The target is an AsnC/Lrp ligand-binding domain-containing transcription regulator from Nitrososphaerota; the sequence used may represent a single domain of the protein.

Target sequence: MTIGYVAIHCDTGREVYVYERIADISNVKEASIVMGLYDIMCKIEAGTTKELEGTVMKVRKISHVQTTMTLLVL

Starting sequence of the 90-residue minibinder: NAPRAAFERGRNLSLDEARALLERYRRLVAFVRRVSGDESLTPENTIPQMDVSPDAIMSLRLVGDDLIVEVVATFPDGTVRSAARTFRLN

Structure prediction before any mutation:
Amino acid sequence: MTIGYVAIHCDTGREVYVYERIADISNVKEASIVMGLYDIMCKIEAGTTKELEGTVMKVRKISHVQTTMTLLVL
Amino acid sequence: NAPRAAFERGRNLSLDEARALLERYRRLVAFVRRVSGDESLTPENTIPQMDVSPDAIMSLRLVGDDLIVEVVATFPDGTVRSAARTFRLN
């Protein structure tokens, strides 16, 4: 079981749209609109690192997502 | 070509740029700890990965006093290339 946290920076004013798209992705266990360095943070749990990377790719492809930074937990 | 540029940026990274990346990494860990409530997270037990282009990912690994920076890029022909550099921090 692999855990990753994804911090997402998105277009101003599109945070709810992006959040709703993220919440529909399988393997996303938690998501919230946040204050600070990033606009959205989500937690991903996957069986393998490759599955986690695939889930991150789905997040990156959501319209209005500018950048992501993933923190893989060892 | 974006994958080549990202790959070359990783190869040409300076020590000062690597230290700046480590500082951003430390801030990211602190941010995620605060928002998630997962107080176990440290720079030493995580691997940050950042999107440097649509086809390239930069990752950081801290091992003792060494910072390992790796860029993995996928080129249009489907080939994957990686470059890694190790910076001694002390």

The binding site was a largely hydrophobic sheet face that included target Y5, M41 and the strand from M69 to V73, bordered by the V34–Y38 loop and a helix bearing R60. In the starting design, binder helix 2 lay across this face, and binder strand 1 paired with the target strand through backbone hydrogen bonds. All structures and effects described here were computed, and none was confirmed by experiment. Each variant was made from, and compared with, the best design up to that point, termed the parent sequence.

## Variant 1: L28F and F31Y

Both mutations lay in binder helix 2, where L28 packed against target M69 and L71, and F31 rested on target V34, G36, L37 and Y38. Bearing these substitutions, the binder was predicted to bind more strongly, and it became the parent sequence.

Binder F28 kept the leucine's contacts and also reached target A7 and Y38. Binder Y31 exchanged contact with target V34 for M41 and hydrogen-bonded to the backbone of target M35 and Y38. Binder Y25 also came to rest on target M69. Fuller hydrophobic packing and a polar anchor in the loop were both plausible contributors, although their effects were not separated.

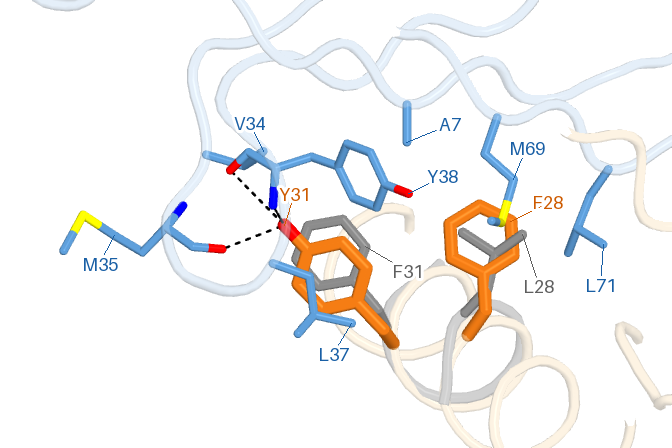
Binder L28F and F31Y with target A7, V34, M35, L37, Y38, M69 and L71; old side chains are gray, new ones orange and target residues blue. Only one of the repeated predictions is pictured each time, with dashes for its possible hydrogen bonds; the text follows the consensus of the predictions, so the two can differ.

## Variant 2: F28S and D38W

Binder F28 covered target A7, Y38, M69 and L71, while D38, in the loop after helix 2, packed against and hydrogen-bonded to target Y5. Predicted binding was greatly weakened, and the variant was discarded.

Binder S28 reached only target M69. Binder W38 lay against target Y5 and K43 but lacked the hydrogen bond, and binder V32 lost contact with target Y5. The small, polar serine probably left a hydrophobic space unfilled, though the lost hydrogen bond may also have mattered.

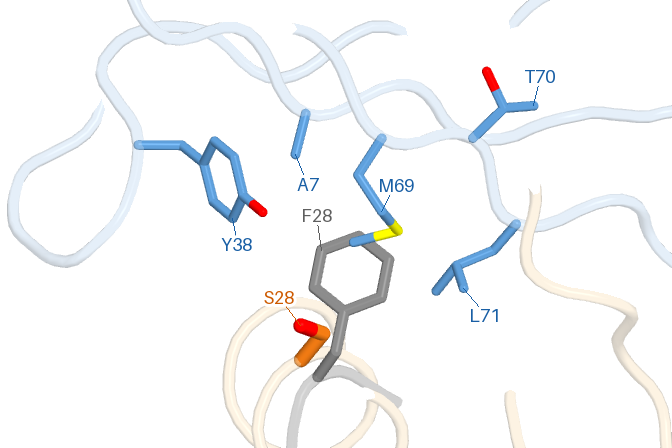
Binder F28S with target A7, Y38, M69, T70 and L71.

## Variant 3: Y25A and S36P

In binder helix 2, Y25 contacted target M69 and S36 contacted target Y5. After these mutations, the binder showed a large loss in predicted affinity, and the parent sequence was retained.

No reliable binding arrangement emerged, so new contacts could not be assigned. Proline lacks the amide hydrogen used in helical hydrogen bonding and may have distorted the end of helix 2. Removal of the ring at position 25 could also have contributed.

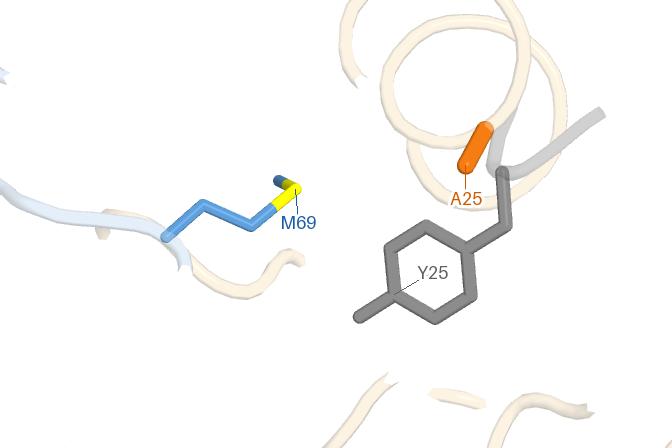
Binder Y25A with target M69.

## Variant 4: F28Q and Q49E

Binder F28 occupied the hydrophobic patch around target A7 and L71. Q49, in binder strand 1, paired with the backbone of target T70 and packed against target L72. With both substitutions, the binder was expected to bind less strongly, and neither was kept.

Binder Q28 hydrogen-bonded to target Y38 and still touched M69, but no longer reached A7 or L71. Binder E49 preserved the glutamine's contacts while placing a negative charge near target E53. Lost nonpolar packing and charge repulsion were both likely costs.

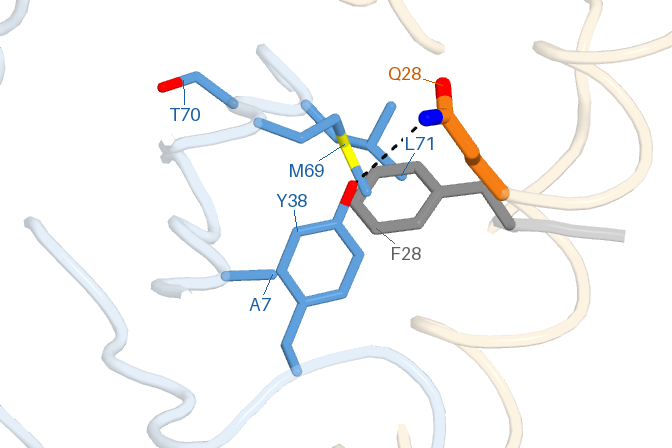
Binder F28Q with target A7, Y38, M69, T70 and L71.

## Variant 5: L41F and Q49D

L41, in the binder loop preceding strand 1, sat against target Y5 and V73, and the side chain of binder Q49 lay on target L72. The pair greatly weakened computed binding and was not carried forward.

Binder F41 added contact with target L71. The shorter D49 kept the backbone pairing but lost the packing on target L72. That loss, an acidic group in the vicinity of target E53, or a poor fit of the rigid ring at position 41 could each have accounted for the result.

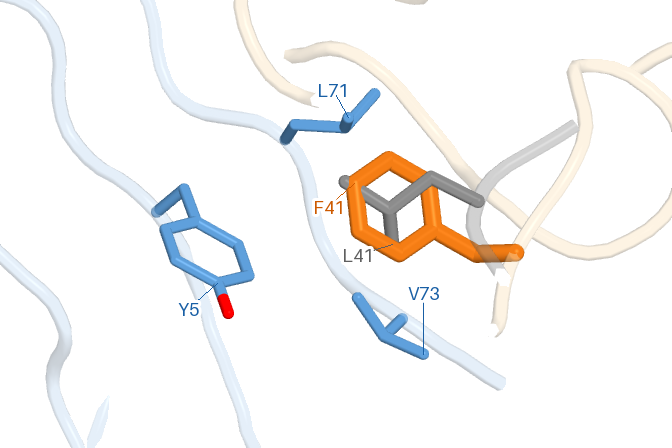
Binder L41F with target Y5, L71 and V73.

## Variant 6: Y31L and T46A

Binder Y31 packed against target G36, L37, Y38 and M41 and hydrogen-bonded to the loop backbone. T46, in binder strand 1, touched target L71. These mutations led to a large drop in modelled affinity, leaving the parent sequence unchanged.

Binder L31 retained only target Y38 and M41 and formed no hydrogen bonds, and neighboring F28 lost contact with target Y38. Binder A46 still touched target L71. A looser hold on the target loop was a likely cause, although alanine also favors strands less than threonine does.

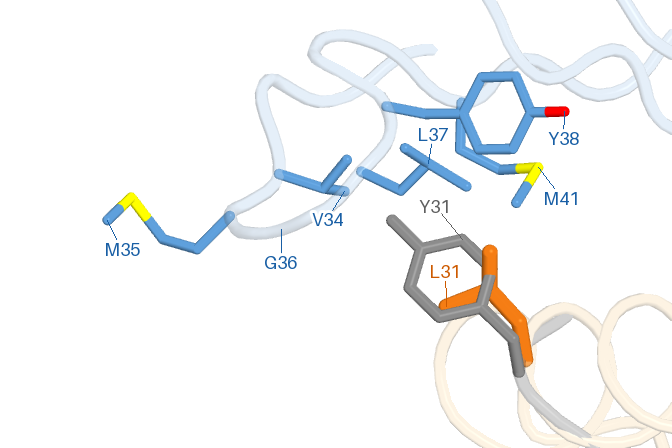
Binder Y31L with target V34, M35, G36, L37, Y38 and M41.

## Variant 7: T46I and Q49W

Along binder strand 1, T46 contacted target L71, and Q49 contacted target T70 and L72. Carrying the two larger residues, the binder was predicted to bind far less strongly, and the variant was dropped.

Binder I46 additionally reached target V73. Binder W49 kept the backbone pairing but packed against target L52, E53 and T70 in place of L72. Elsewhere, binder Y25, V29 and L41 lost contact with target M69, L71 and V73, respectively, suggesting that bulk on the strand disturbed the seating of helix 2 and the following loop.

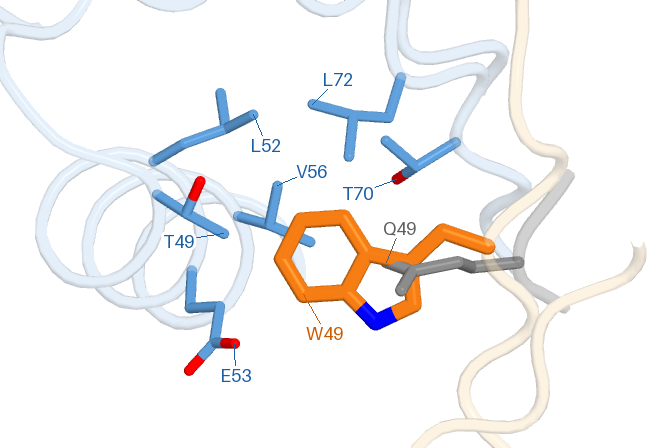
Binder Q49W with target T49, L52, E53, V56, T70 and L72.

## Variant 8: Y25H and D51S

Binder Y25 rested on target M69. D51, in binder strand 1, formed a salt bridge with target R60 and hydrogen bonds with target T68, including its backbone. Predicted binding improved, and this variant became the parent sequence.

Binder H25 only grazed target L71, and S51 made marginal contact with target R60, without the salt bridge or hydrogen bonds. The contacts therefore did not explain the gain, but they indicated that the polar interactions of D51 were dispensable in this background.

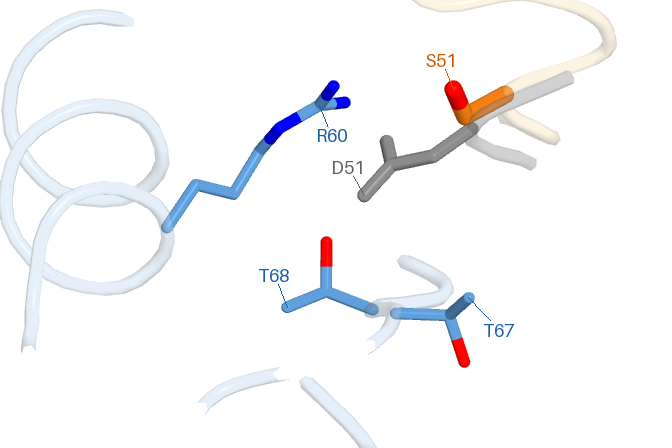
Binder D51S with target R60, T67 and T68.

## Variant 9: L41M and M50E

Binder L41 packed against target Y5 and V73, and M50, in binder strand 1, against target M69. After these mutations, predicted affinity was about equal to that of the parent sequence, which was retained.

Both new residues kept the same partners. Methionine is flexible and close to leucine in size, which probably suited position 41, while the aliphatic stem of binder E50 may have sufficed to cover target M69.

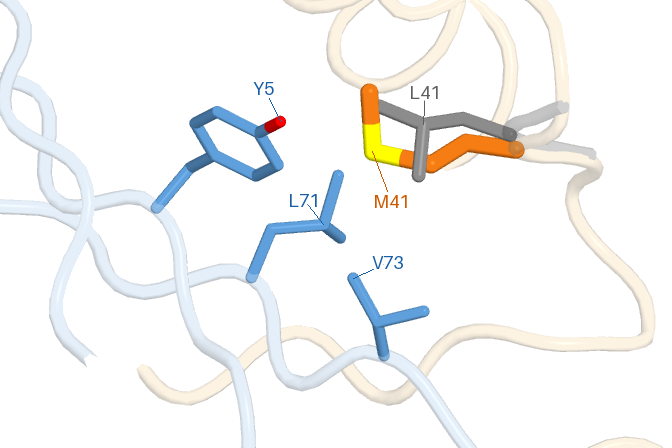
Binder L41M with target Y5, L71 and V73.

## Variant 10: V35A and D38E

V35, near the end of binder helix 2, packed against target V34 and M41, and binder D38 hydrogen-bonded to target Y5. Bearing these substitutions, the binder was expected to bind less strongly, and they were not adopted.

Binder A35 scarcely reached either of the valine's partners. Binder E38 still packed against target Y5 but lost the hydrogen bond despite keeping its charge. Side-chain length thus appeared to matter at one or both positions.

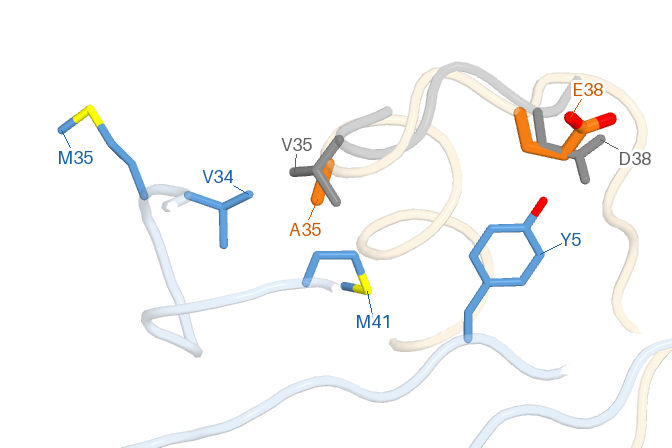
Binder V35A and D38E with target Y5, V34, M35 and M41.

## Variant 11: L41W and I47Y

Binder L41 lay on target Y5 and V73. I47, in binder strand 1, paired with the backbone of target L72 and packed against target L74. Computed binding was much weaker than for the parent sequence, and the variant was rejected.

Binder W41 spread across target I3, G4, Y5, L71, L72 and V73, and Y47 added packing on target L72. However, binder V32 lost contact with target M41. As in variant 5, a ring at position 41 broadened contact in a design that fared poorly, possibly through crowding, although it was never tested alone.

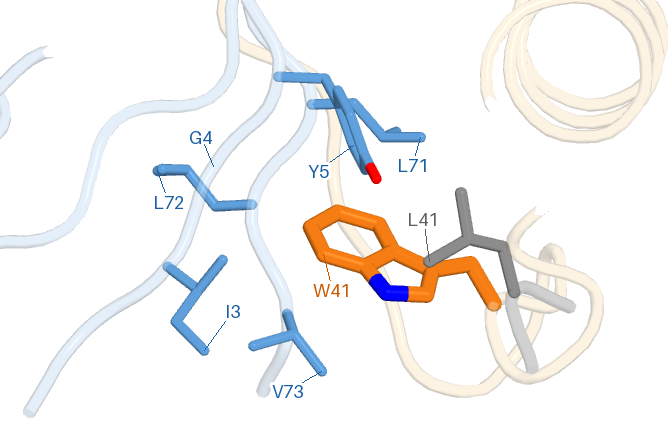
Binder L41W with target I3, G4, Y5, L71, L72 and V73.

## Variant 12: Y31F and N45F

Binder Y31 hydrogen-bonded to the backbone of target M35 and Y38, while N45, just before binder strand 1, formed a backbone hydrogen bond with target L74. The mutations lowered predicted affinity, and the parent sequence was kept.

Binder F31 preserved the ring's packing but not its hydrogen bonds, and F45 maintained the backbone pairing without gaining contacts. The binder also shifted on the target, and its D38 no longer packed against target Y5. Together with variants 1 and 6, this suggested that the tyrosine hydroxyl helped position the binder, though an effect of N45F was not excluded.

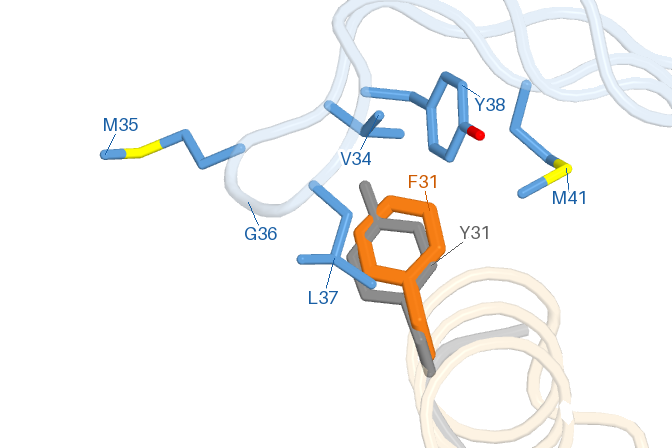
Binder Y31F with target V34, M35, G36, L37, Y38 and M41.

## Variant 13: F7L and P48A

F7, in binder helix 1, had no consistent contact with the target. P48, in binder strand 1, lightly touched target M69, T70 and L71. With these substitutions, the binder was predicted to bind more strongly, and it became the parent sequence.

Direct contacts at both positions were essentially unchanged, but binder F28 gained target T70, and R61, in binder strand 2, gained target L74. The benefit was probably indirect: removing proline may have allowed a more regular strand, or L7 may have adjusted the binder's internal packing.

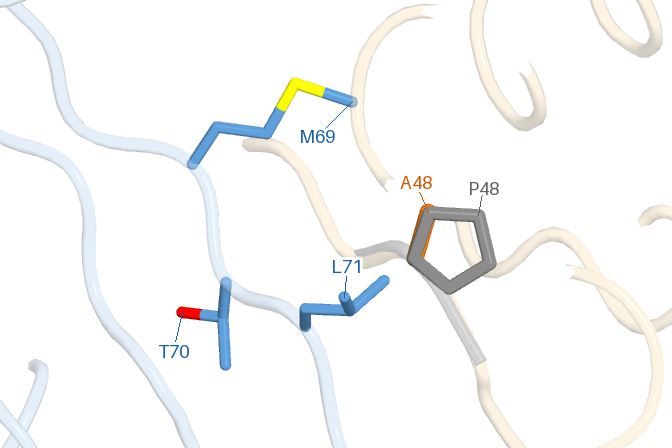
Binder P48A with target M69, T70 and L71.

## Variant 14: N1S and S51D

N1, at the binder's amino terminus, had no stable target contact, and binder S51 only brushed target R60. Predicted binding was greatly weakened, and neither mutation was retained.

The binder could not be placed on the target with confidence. The parent's contacts offered no explanation, since position 1 lay outside the interface and aspartate had been accommodated at position 51 in earlier designs.

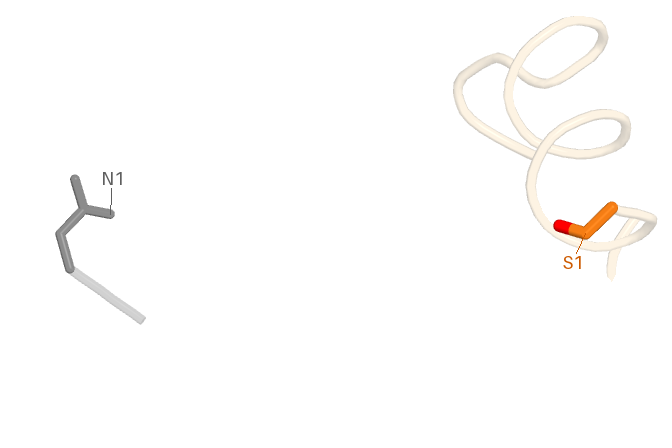
Binder N1S, with the variant laid onto the earlier design's pose and no target residue close enough to be drawn.

## Variant 15: T42S and S51D

Binder loop residue T42 made no lasting contact with the target, and binder S51 lay at the margin of target R60. After these mutations, modelled affinity was roughly unchanged, and the parent sequence stood.

Binder S42 remained off the interface, while D51 restored the salt bridge to target R60 and the hydrogen bonds to target T68. Any benefit may have been offset elsewhere: binder Y31 lost its packing on target G36 and its hydrogen bond to target Y38, and binder V32 lost target M41.

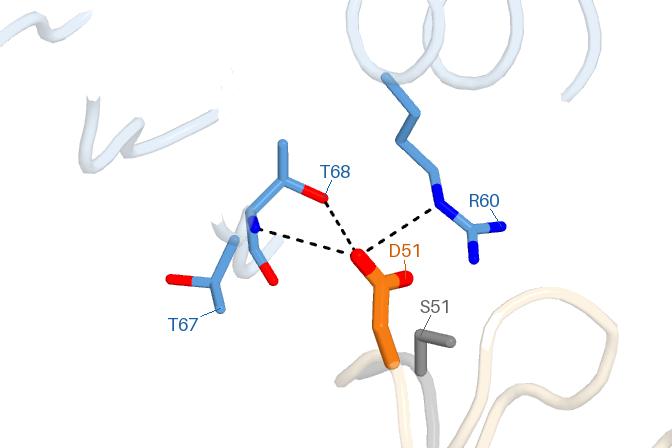
Binder S51D with target R60, T67 and T68.

## Variant 16: R9Q and S51D

R9, in binder helix 1, had no regular target partner, and binder S51 made only slight contact with target R60. Bearing these substitutions, the binder was predicted to bind about as strongly as the parent sequence, which was again retained.

Binder Q9 stayed clear of the target. D51 re-formed its interactions with target R60 and T68, and the backbone of binder S53 and P54 also hydrogen-bonded to R60. These polar contacts at the rim apparently added little, perhaps because water competes well for exposed groups. Variants 15 and 16 also argued against S51D alone having caused the loss in variant 14.

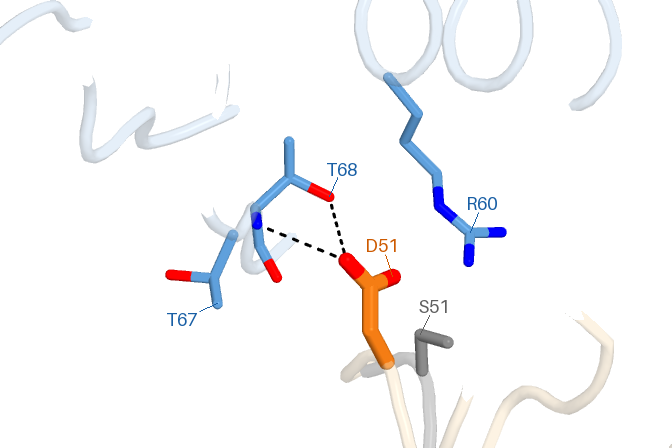
Binder S51D with target R60, T67 and T68.

## Final design and requirements of the site

The best design overall was variant 13, which carried F7L, Y25H, L28F, F31Y, P48A and D51S. Its interface was modelled with confidence, and it was predicted to bind far more strongly than the starting design.

Final sequence: NAPRAALERGRNLSLDEARALLERHRRFVAYVRRVSGDESLTPENTIAQMSVSPDAIMSLRLVGDDLIVEVVATFPDGTVRSAARTFRLN

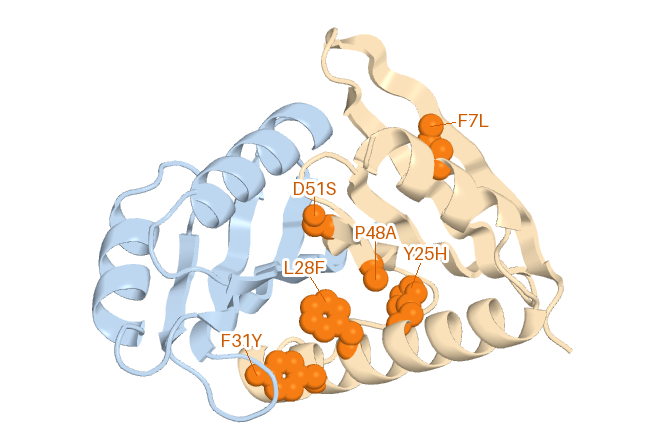
The final complex, with the target in pale blue, the binder in pale orange and side chains that differ from the start as orange spheres.

Because mutations were always paired, preferences at single positions remained inferences. In binder helix 2, the predictions favored phenylalanine at 28 over the hydrophobic patch around target A7, M69 and L71, and tyrosine at 31 to pack against the target loop and hydrogen-bond to its backbone. Valines at binder positions 29, 32 and 35 completed the nonpolar surface. Next to target Y5, the favored binder residues were a short hydrogen-bonding aspartate at 38 and a leucine or methionine at 41.

The predictions also favored keeping the backbone pairing of binder N45, I47 and Q49 with target L74, L72 and T70, with threonine at 46, alanine at 48 and neutral glutamine at 49. Binder position 50 tolerated methionine or glutamate, and a salt bridge to target R60 was optional. The changes to avoid, as seen in designs with weaker predicted binding, were small or polar residues at 28, loss of the hydroxyl at 31, a shorter side chain at 35, proline at 36, longer residues at 38, aromatic rings at 41 or 47, and acidic or bulky residues at 49.